The target is a DUF4259 domain-containing protein from Pirellulaceae.

Target sequence: MGAWGYEIFDNDTACDWLDSLTVCDDLSWIETTLETSINAEDHLDVDQASEALAACEAIAHLRGRPGLHEASLDQLNRWVDRHKHLNTDHLVPLATQALARITSDDCQLKQQWQQTDQFEQWVATVEDVGRRIV

Starting antibody Fv, numbered sequentially along each chain (H: heavy, L: light; unprefixed residues are the target's): VH: QVQLLESGGGLVQPGRSLRLSCAASGFTLDRRSMHWVRQPPGKGLEWVSGSWPLGSPIVYADSVKGRFTISRDSAKNSLHLQMNSLRVEDTALYYCAKLKRKISGGGFLVRFFDIWGQGTMVTVSS VL: AIRMTQSPSSLSASVGDRVTITCRASQSIYSDLNWYQQKPGKAPNLLIYAASSLQSGVPSRFSGSGSGTDFTLTISSLQPEDFATYYCQQVDRVPYTFGGGTKVEIK

Computed backbone of the complex, before any changes:
Amino acid sequence: MGAWGYEIFDNDTACDWLDSLTVCDDLSWIETTLETSINAEDHLDVDQASEALAACEAIAHLRGRPGLHEASLDQLNRWVDRHKHLNTDHLVPLATQALARITSDDCQLKQQWQQTDQFEQWVATVEDVGRRIV
Amino acid sequence: QVQLLESGGGLVQPGRSLRLSCAASGFTLDRRSMHWVRQPPGKGLEWVSGSWPLGSPIVYADSVKGRFTISRDSAKNSLHLQMNSLRVEDTALYYCAKLKRKISGGGFLVRFFDIWGQGTMVTVSS
Amino acid sequence: AIRMTQSPSSLSASVGDRVTITCRASQSIYSDLNWYQQKPGKAPNLLIYAASSLQSGVPSRFSGSGSGTDFTLTISSLQPEDFATYYCQQVDRVPYTFGGGTKVEIK
Repeated sequence: MGAWGYEIFDNDTACDWLDSLTVCDDLSWIETTLETSINAEDHLDVDQASEALAACEAIAHLRGRPGLHEASLDQLNRWVDRHKHLNTDHLVPLATQALARITSDDCQLKQQWQQTDQFEQWVATVEDVGRRIV
Repeated sequence: QVQLLESGGGLVQPGRSLRLSCAASGFTLDRRSMHWVRQPPGKGLEWVSGSWPLGSPIVYADSVKGRFTISRDSAKNSLHLQMNSLRVEDTALYYCAKLKRKISGGGFLVRFFDIWGQGTMVTVSS
Repeated sequence: AIRMTQSPSSLSASVGDRVTITCRASQSIYSDLNWYQQKPGKAPNLLIYAASSLQSGVPSRFSGSGSGTDFTLTISSLQPEDFATYYCQQVDRVPYTFGGGTKVEIK
């Protein structure tokens, strides 16, 4: 999994997702990421959930509410600065649906954190980004 | 020992098509950002196209957009470039290259092309 | 697309000389600039990434500096194996544009 903490970009999957975002000129990568997580069959896997959380943080940045731990992400900030003119209202319901899936019992990322003494911190991270996207 | 080996170049007339292949060994392409870079004879390097992993964006230089298609074949561990409607100005040595990423703490990404093939020559002339 | 203007297009120098090559971006690319060396008949080889970071295995006589729009590659004491063409490349945003190259020739 390549993770070193419970914050949104504390894993390789989220950082790879960010690399892909930086080459996009519109919101479509964010939209596709969220739709993939919403529509995942059977279960939501660790990579899909990690990418969806990264997409939620990108939305929070676009809406002017970056997370404390994410506010210094240089490449995200540069991308957001170039795209803050785009309308993000349609992303809010998509992100809300994705977060509901991430916090559900069929999410494998949640199941993994439940096995650790950091589960409450992870939950707080997910809830925090959820408050910042509205 | 990681290697990239391009093939499929040749002499073709303007308006025709050619398909380039790039075989990777020593690593799998699936999670790598893979690109085509070309160099006309006696001239400089020009980035042509990039494919980011896992259904990520595919991006083309304006000079080839609509004519060239980059793709991957996971089973063969290969990258491809379908070149349609070729023009004389597409004449170049075509390199396959891997974009290396280094991630620092806090998610800062550094990018560079670390592995290159030796290139395959495409000549477009009447 | 970001234009990368590289100067000079060619230069002649003697072994032991200090060589300076410049690269200017048409807009800020922060520090997202790479330097490559290319010898005839060979693929490019990375020297410097992130404007100033030396790639593993590259001799310490190579150094890079700059940020924003203006960047410099320096060879502190030119060696016979350094006669090659040098390219800068921005990787801030696609298309990943190269400079026009600087051919370094023996005097």

All structures and outcomes here are computed predictions, not measurements.

Suppose H:R111T were present, in CDR-H3. Would this binder be predicted to become a poorer binder of the target?

Result: Yes, a poorer one. H:Arg111 forms a salt bridge with Asp19 and a hydrogen bond to Thr22, while the threonine variant cannot be placed on the target with confidence. A short, neutral side chain probably cannot replace arginine's reach and charge. The starting design remains the running best.

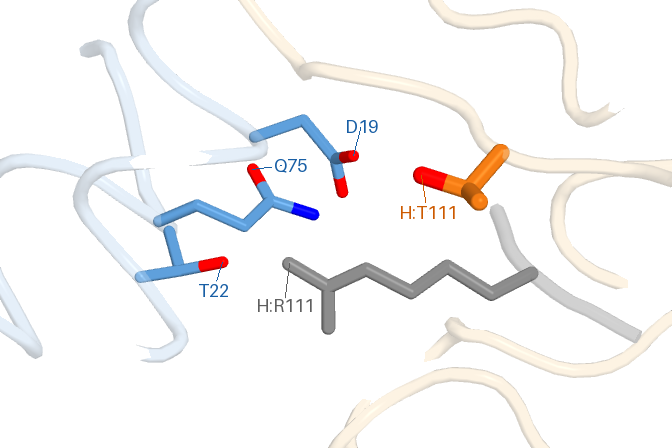
H:R111T near Asp19, Thr22 and Gln75, with the old side chain gray, the new one orange and target residues blue. Here and below, any dashes link polar atoms that lie close in one sampled model; the text counts only contacts that most of the models share.

Assuming the H:P53V variant were built, changing CDR-H2, would it be expected to beat the running best at binding the target?

Result: Most likely, yes, and by a wide margin. H:Pro53 has no consistent contact, whereas valine rests against Asp16. H:Arg31 gains salt bridges with Asp47 and Glu51, H:Trp52 trades its hydrogen bond to Asp19 for packing, and H:Ser56 loses its bond to Ser20. Removing the rigid proline may let the loop settle differently. The mutation is kept.

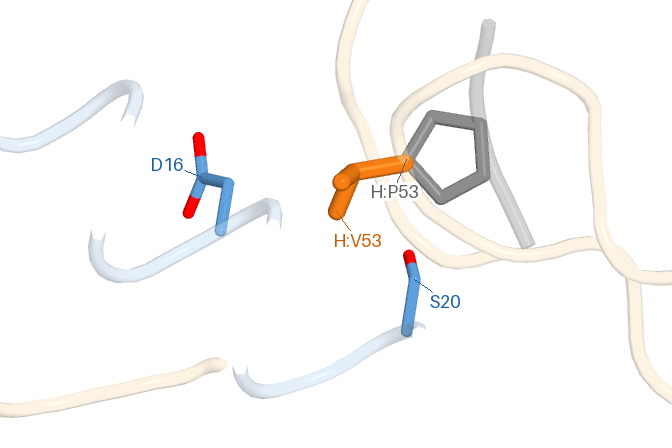
H:P53V with Asp16 and Ser20.

Would the H:L109I variant, altered in CDR-H3, be a stronger or a weaker predicted candidate for binding the target?

Result: Weaker, it seems. H:Leu109 lies against Asp19 and Gln75, with a backbone hydrogen bond to Gln75. Isoleucine keeps these and adds Leu18, but the H:Arg31 bridge to Glu51 and the H:Trp52 contact with Ser20 disappear. The local contacts do not explain the decline, though branching nearer the backbone may fit less well. Leucine stays.

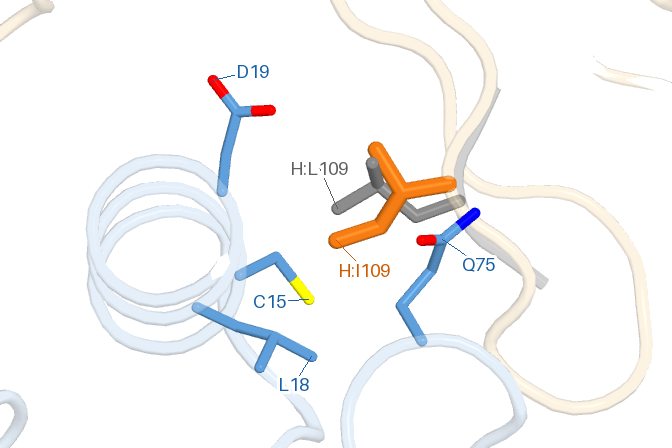
H:L109I with Cys15, Leu18, Asp19 and Gln75.

Suppose the neighboring position carried H:F108S. Would predicted binding become poorer?

Result: No, it would improve. H:Phe108 presses a nonpolar ring against the charged Asp74, while serine hydrogen-bonds to it. A small hydroxyl is plausibly the better partner for a carboxylate, even though H:Arg101 loses its packing on Asp19. H:F108S joins the running best.

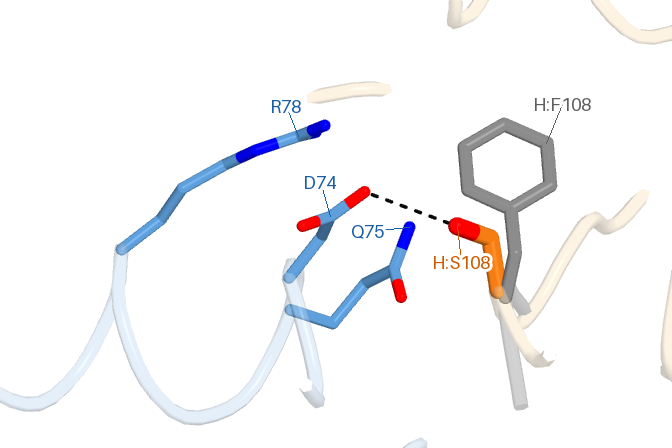
H:F108S with Asp74, Gln75 and Arg78.

Assuming H:R101Y in CDR-H3 and L:Y96K in CDR-L3 were built together, would the variant be expected to beat the running best?

Result: Probably not; it would fall far short. H:Arg101 bridges to Asp12 and Asp16 and hydrogen-bonds to the Asp12 backbone. Tyrosine still touches Cys15 and Asp16 and hydrogen-bonds to Asp16 and Asp19, but offers no charge and misses Asp12. H:Arg111 also loses its bond to Thr22. L:Tyr96 only grazes Val23, and lysine only grazes Asp19. The lost salt bridges are a likely cause, but the mutations cannot be judged separately. Both are dropped.

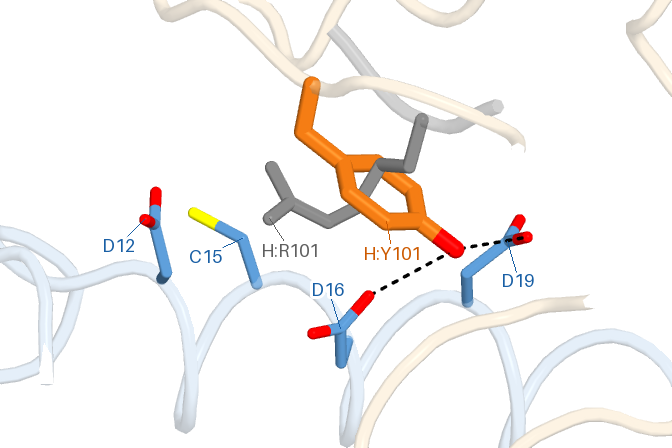
H:R101Y with Asp12, Cys15, Asp16 and Asp19.

Would H:I103L, in CDR-H3, make a stronger or a weaker candidate in the predictions?

Result: Stronger, it seems. Isoleucine touches Trp4 and Cys15, and leucine only Cys15. However, H:Gly107 gains a backbone-to-backbone hydrogen bond with Asp74, and H:Arg101 again lies against Asp19. Leucine's shape may help the surrounding loop seat itself. The mutation is carried forward.

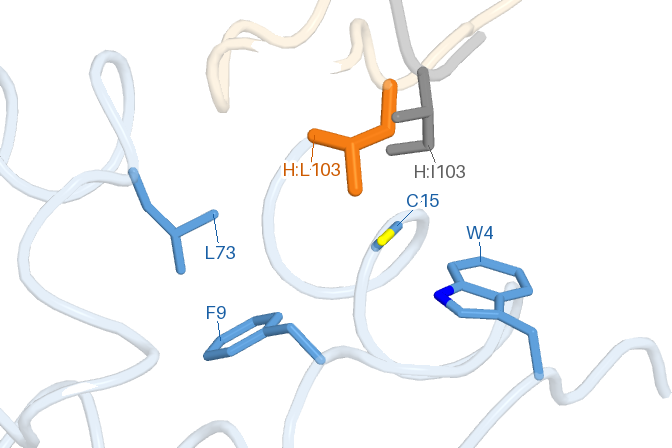
H:I103L with Trp4, Phe9, Cys15 and Leu73.

Suppose H:L109S were present. Would the design be modelled as a poorer binder?

Result: Yes, a much poorer one. H:Leu109 now nestles against Leu18, Asp19 and Gln75 and keeps its backbone bond to Gln75. Serine merely brushes Gln75, and H:Arg101 loses its bridge to Asp12. A small polar residue probably leaves this space between target helices unfilled. The running best is unchanged.

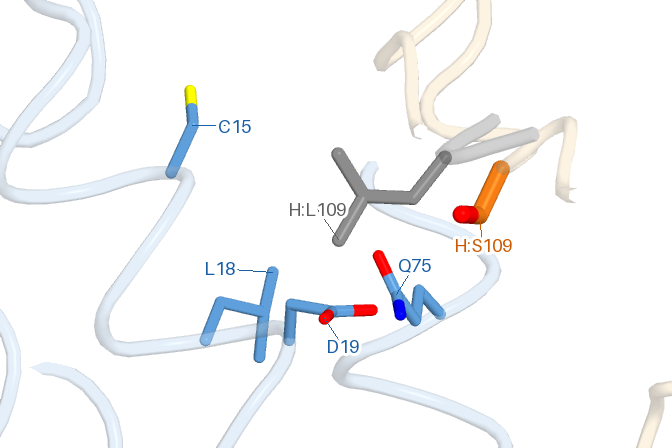
H:L109S with Cys15, Leu18, Asp19 and Gln75.

Assuming the H:R101K variant were built, would its predicted binding beat that of the running best?

Result: Probably not; it would trail badly. Arginine bridges to Asp12 and Asp16 and lies along Cys15. Lysine bridges to Asp16 and Asp19 instead, leaving Asp12 and Cys15, while H:Leu54 loses contact with Trp29 and Glu51. Charge alone appears insufficient: arginine's longer reach and broad guanidinium group may be needed to engage Asp12. Arginine is retained.

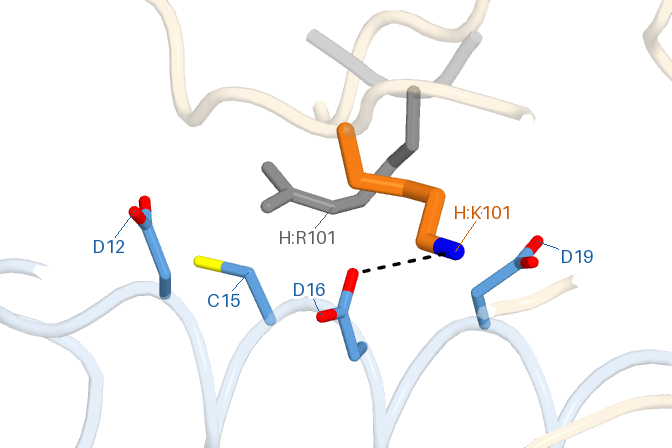
H:R101K with Asp12, Cys15, Asp16 and Asp19.

Would pairing H:I58T in CDR-H2 with H:V110L in CDR-H3 give a stronger or a weaker predicted binder?

Result: Stronger, it seems. Neither position touches the target consistently, before or after. H:Trp52 regains its hydrogen bond to Asp19, while H:Arg31 lets go of Glu51, and H:Leu54 of Trp29 and Glu51. These contacts do not clearly account for the gain, which may come through loop shape and cannot be assigned to either mutation alone. Both enter the running best.

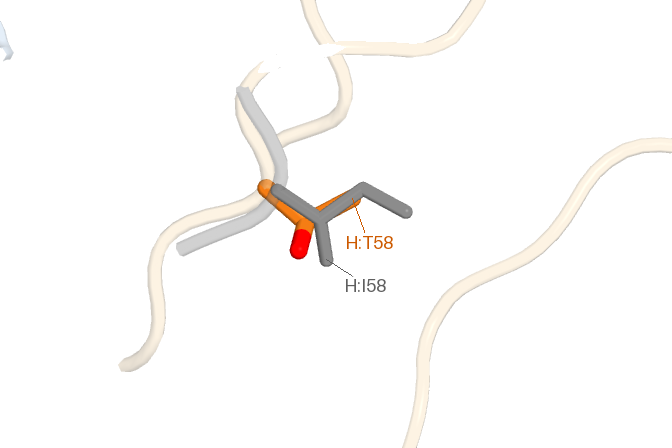
H:I58T, with no target residue close enough to be drawn.

Suppose H:P57Y in CDR-H2 and L:V94I in CDR-L3 were both present. Would binding be expected to worsen?

Result: Yes, considerably. H:Pro57 sits against Ser20 and Trp29. Tyrosine instead contacts Val23 and Cys24, hydrogen-bonding to the Val23 backbone, and L:Ile94 touches Val23 as valine does. New salt bridges link H:Arg31 to Glu51 and H:Arg32 to Asp16, but H:Val59 leaves Val23 and H:Arg101 loses its Asp12 bridge. Extra bulk around Val23 may shift the binder, though this round isolates neither mutation. Neither is kept.

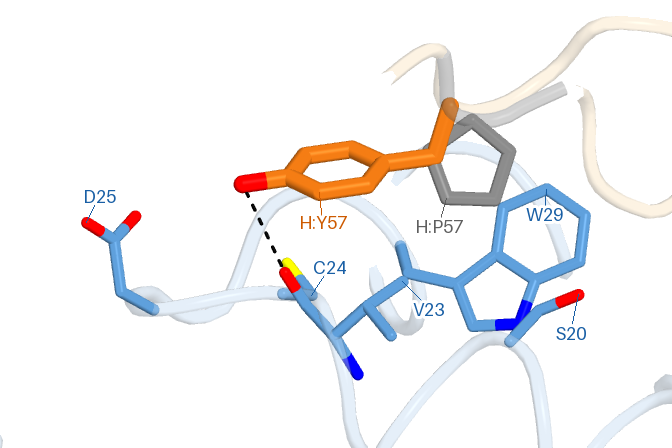
H:P57Y with Ser20, Val23, Cys24, Asp25 and Trp29.

Assuming the H:L103A variant were built, would it outdo the running best in predicted binding?

Result: Probably not; it would fall well behind. Alanine touches Trp4 but gives up leucine's contact with Cys15, and a restored bridge from H:Arg31 to Glu51 does not compensate. Since isoleucine also reaches Trp4 yet trails leucine, covering Cys15 with a well-shaped hydrophobic side chain seems to matter more. Leucine remains.

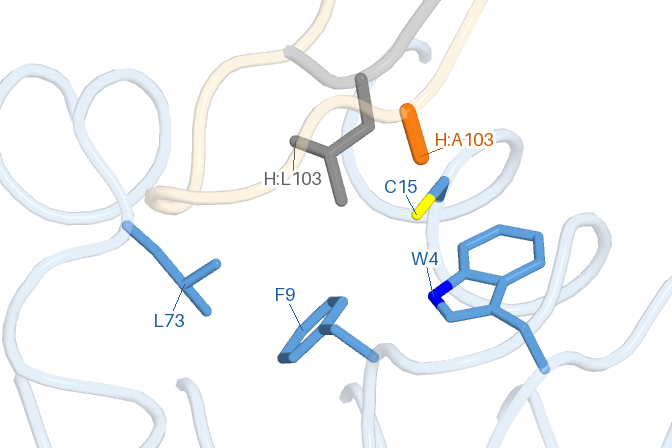
H:L103A with Trp4, Phe9, Cys15 and Leu73.

Would a variant with H:R101F and H:G107P, both in CDR-H3, be a stronger or a weaker candidate as modelled?

Result: Much weaker, it seems. Phenylalanine preserves the packing on Cys15 and Asp19 but none of arginine's bonds to Asp12 and Asp16. Proline, which has no backbone NH, touches Ser72 and lacks glycine's hydrogen bond with Asp74. H:Pro57 also loses Trp29, H:Val59 loses Val23, and H:Leu109 loses Asp19. Either mutation could be responsible, and both are discarded.

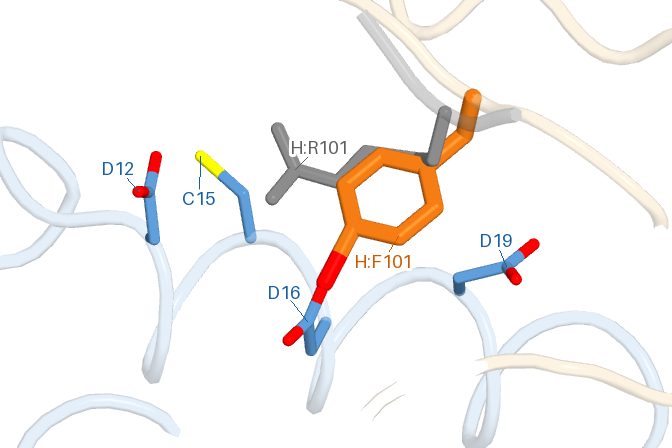
H:R101F with Asp12, Cys15, Asp16 and Asp19.

Suppose H:L109I were tried again, on the current running best. Would it be a poorer binder by prediction?

Result: Yes, far poorer. Isoleucine holds on to Leu18 and Gln75, including the backbone bond, but this time loses Asp19, while H:Arg101 gains packing on Asp16. Its decline in both backgrounds suggests that the site favors leucine's particular shape as well as its hydrophobicity. Leucine stays in place.

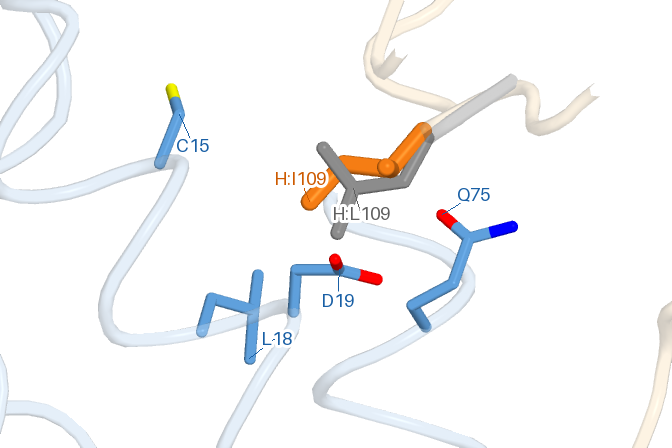
H:L109I with Cys15, Leu18, Asp19 and Gln75.

Assuming the L:Y30G variant were built, changing CDR-L1, would it be expected to beat the running best?

Result: Probably not; it would fall a long way short. L:Tyr30 lies against Arg78, which glycine hardly reaches. L:Asp32 gains a hydrogen bond to Gln75, but H:Ser108 loses its bond to Asp74. An aromatic ring suits arginine's flat, charged end, and removing it probably loosens this side of the interface. Tyrosine is kept.

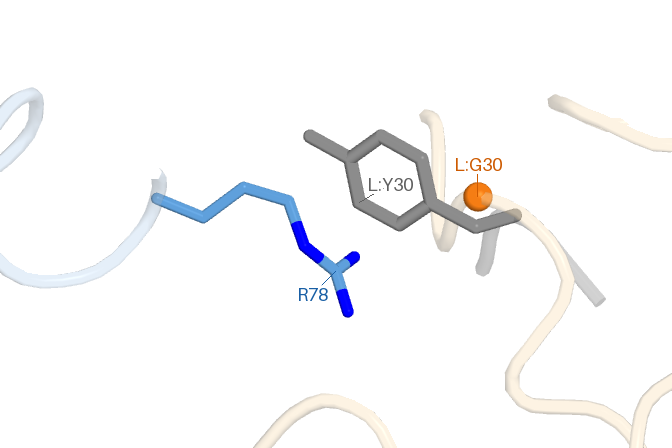
L:Y30G with Arg78.

The best design overall carries H:P53V, H:I58T, H:I103L, H:F108S and H:V110L. It is predicted to bind far better than the starting design, with a confidently modelled interface.

Final sequence: VH: QVQLLESGGGLVQPGRSLRLSCAASGFTLDRRSMHWVRQPPGKGLEWVSGSWVLGSPTVYADSVKGRFTISRDSAKNSLHLQMNSLRVEDTALYYCAKLKRKLSGGGSLLRFFDIWGQGTMVTVSS VL: AIRMTQSPSSLSASVGDRVTITCRASQSIYSDLNWYQQKPGKAPNLLIYAASSLQSGVPSRFSGSGSGTDFTLTISSLQPEDFATYYCQQVDRVPYTFGGGTKVEIK

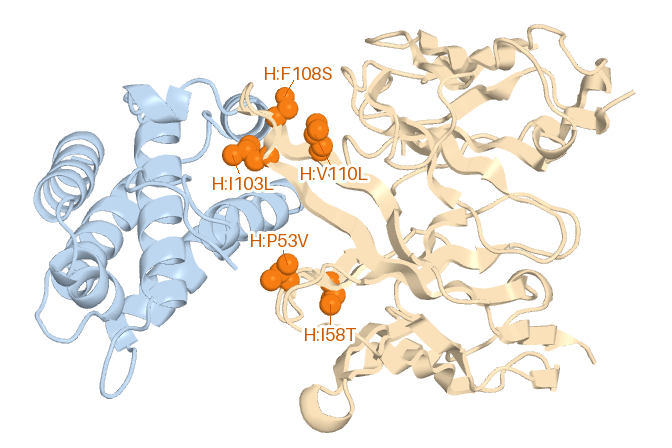
The whole final complex, with the target pale blue, the binder pale orange and side chains that differ from the start as orange spheres.

On this target, the predictions favor arginines facing the acidic helix: H:Arg101 for Asp12 and Asp16, and H:Arg111 for Asp19 and Thr22. Between these charges they favor leucines, with H:Leu103 on Cys15 and H:Leu109 against Leu18, Asp19 and Gln75. Asp74 suits the small polar H:Ser108 and backbone bonding from H:Gly107. Arg78 is met by the ring of L:Tyr30 and the charges of L:Asp32 and L:Asp92.

In CDR-H2, the predictions prefer H:Val53 to proline beside Asp16. The favored design also keeps H:Trp52, H:Val59 and L:Val94 around Val23, H:Pro57 against Trp29, and H:Arg31 paired with Asp47. H:Thr58 and H:Leu110 are supported only as a pair.

The predictions argue against replacing H:Arg101 or H:Arg111, even with lysine in the first case, and against shrinking H:Leu103, H:Leu109 or L:Tyr30. They also disfavor isoleucine in place of either leucine, a phenyl ring against Asp74, and the combined enlargement of H:Pro57 and L:Val94.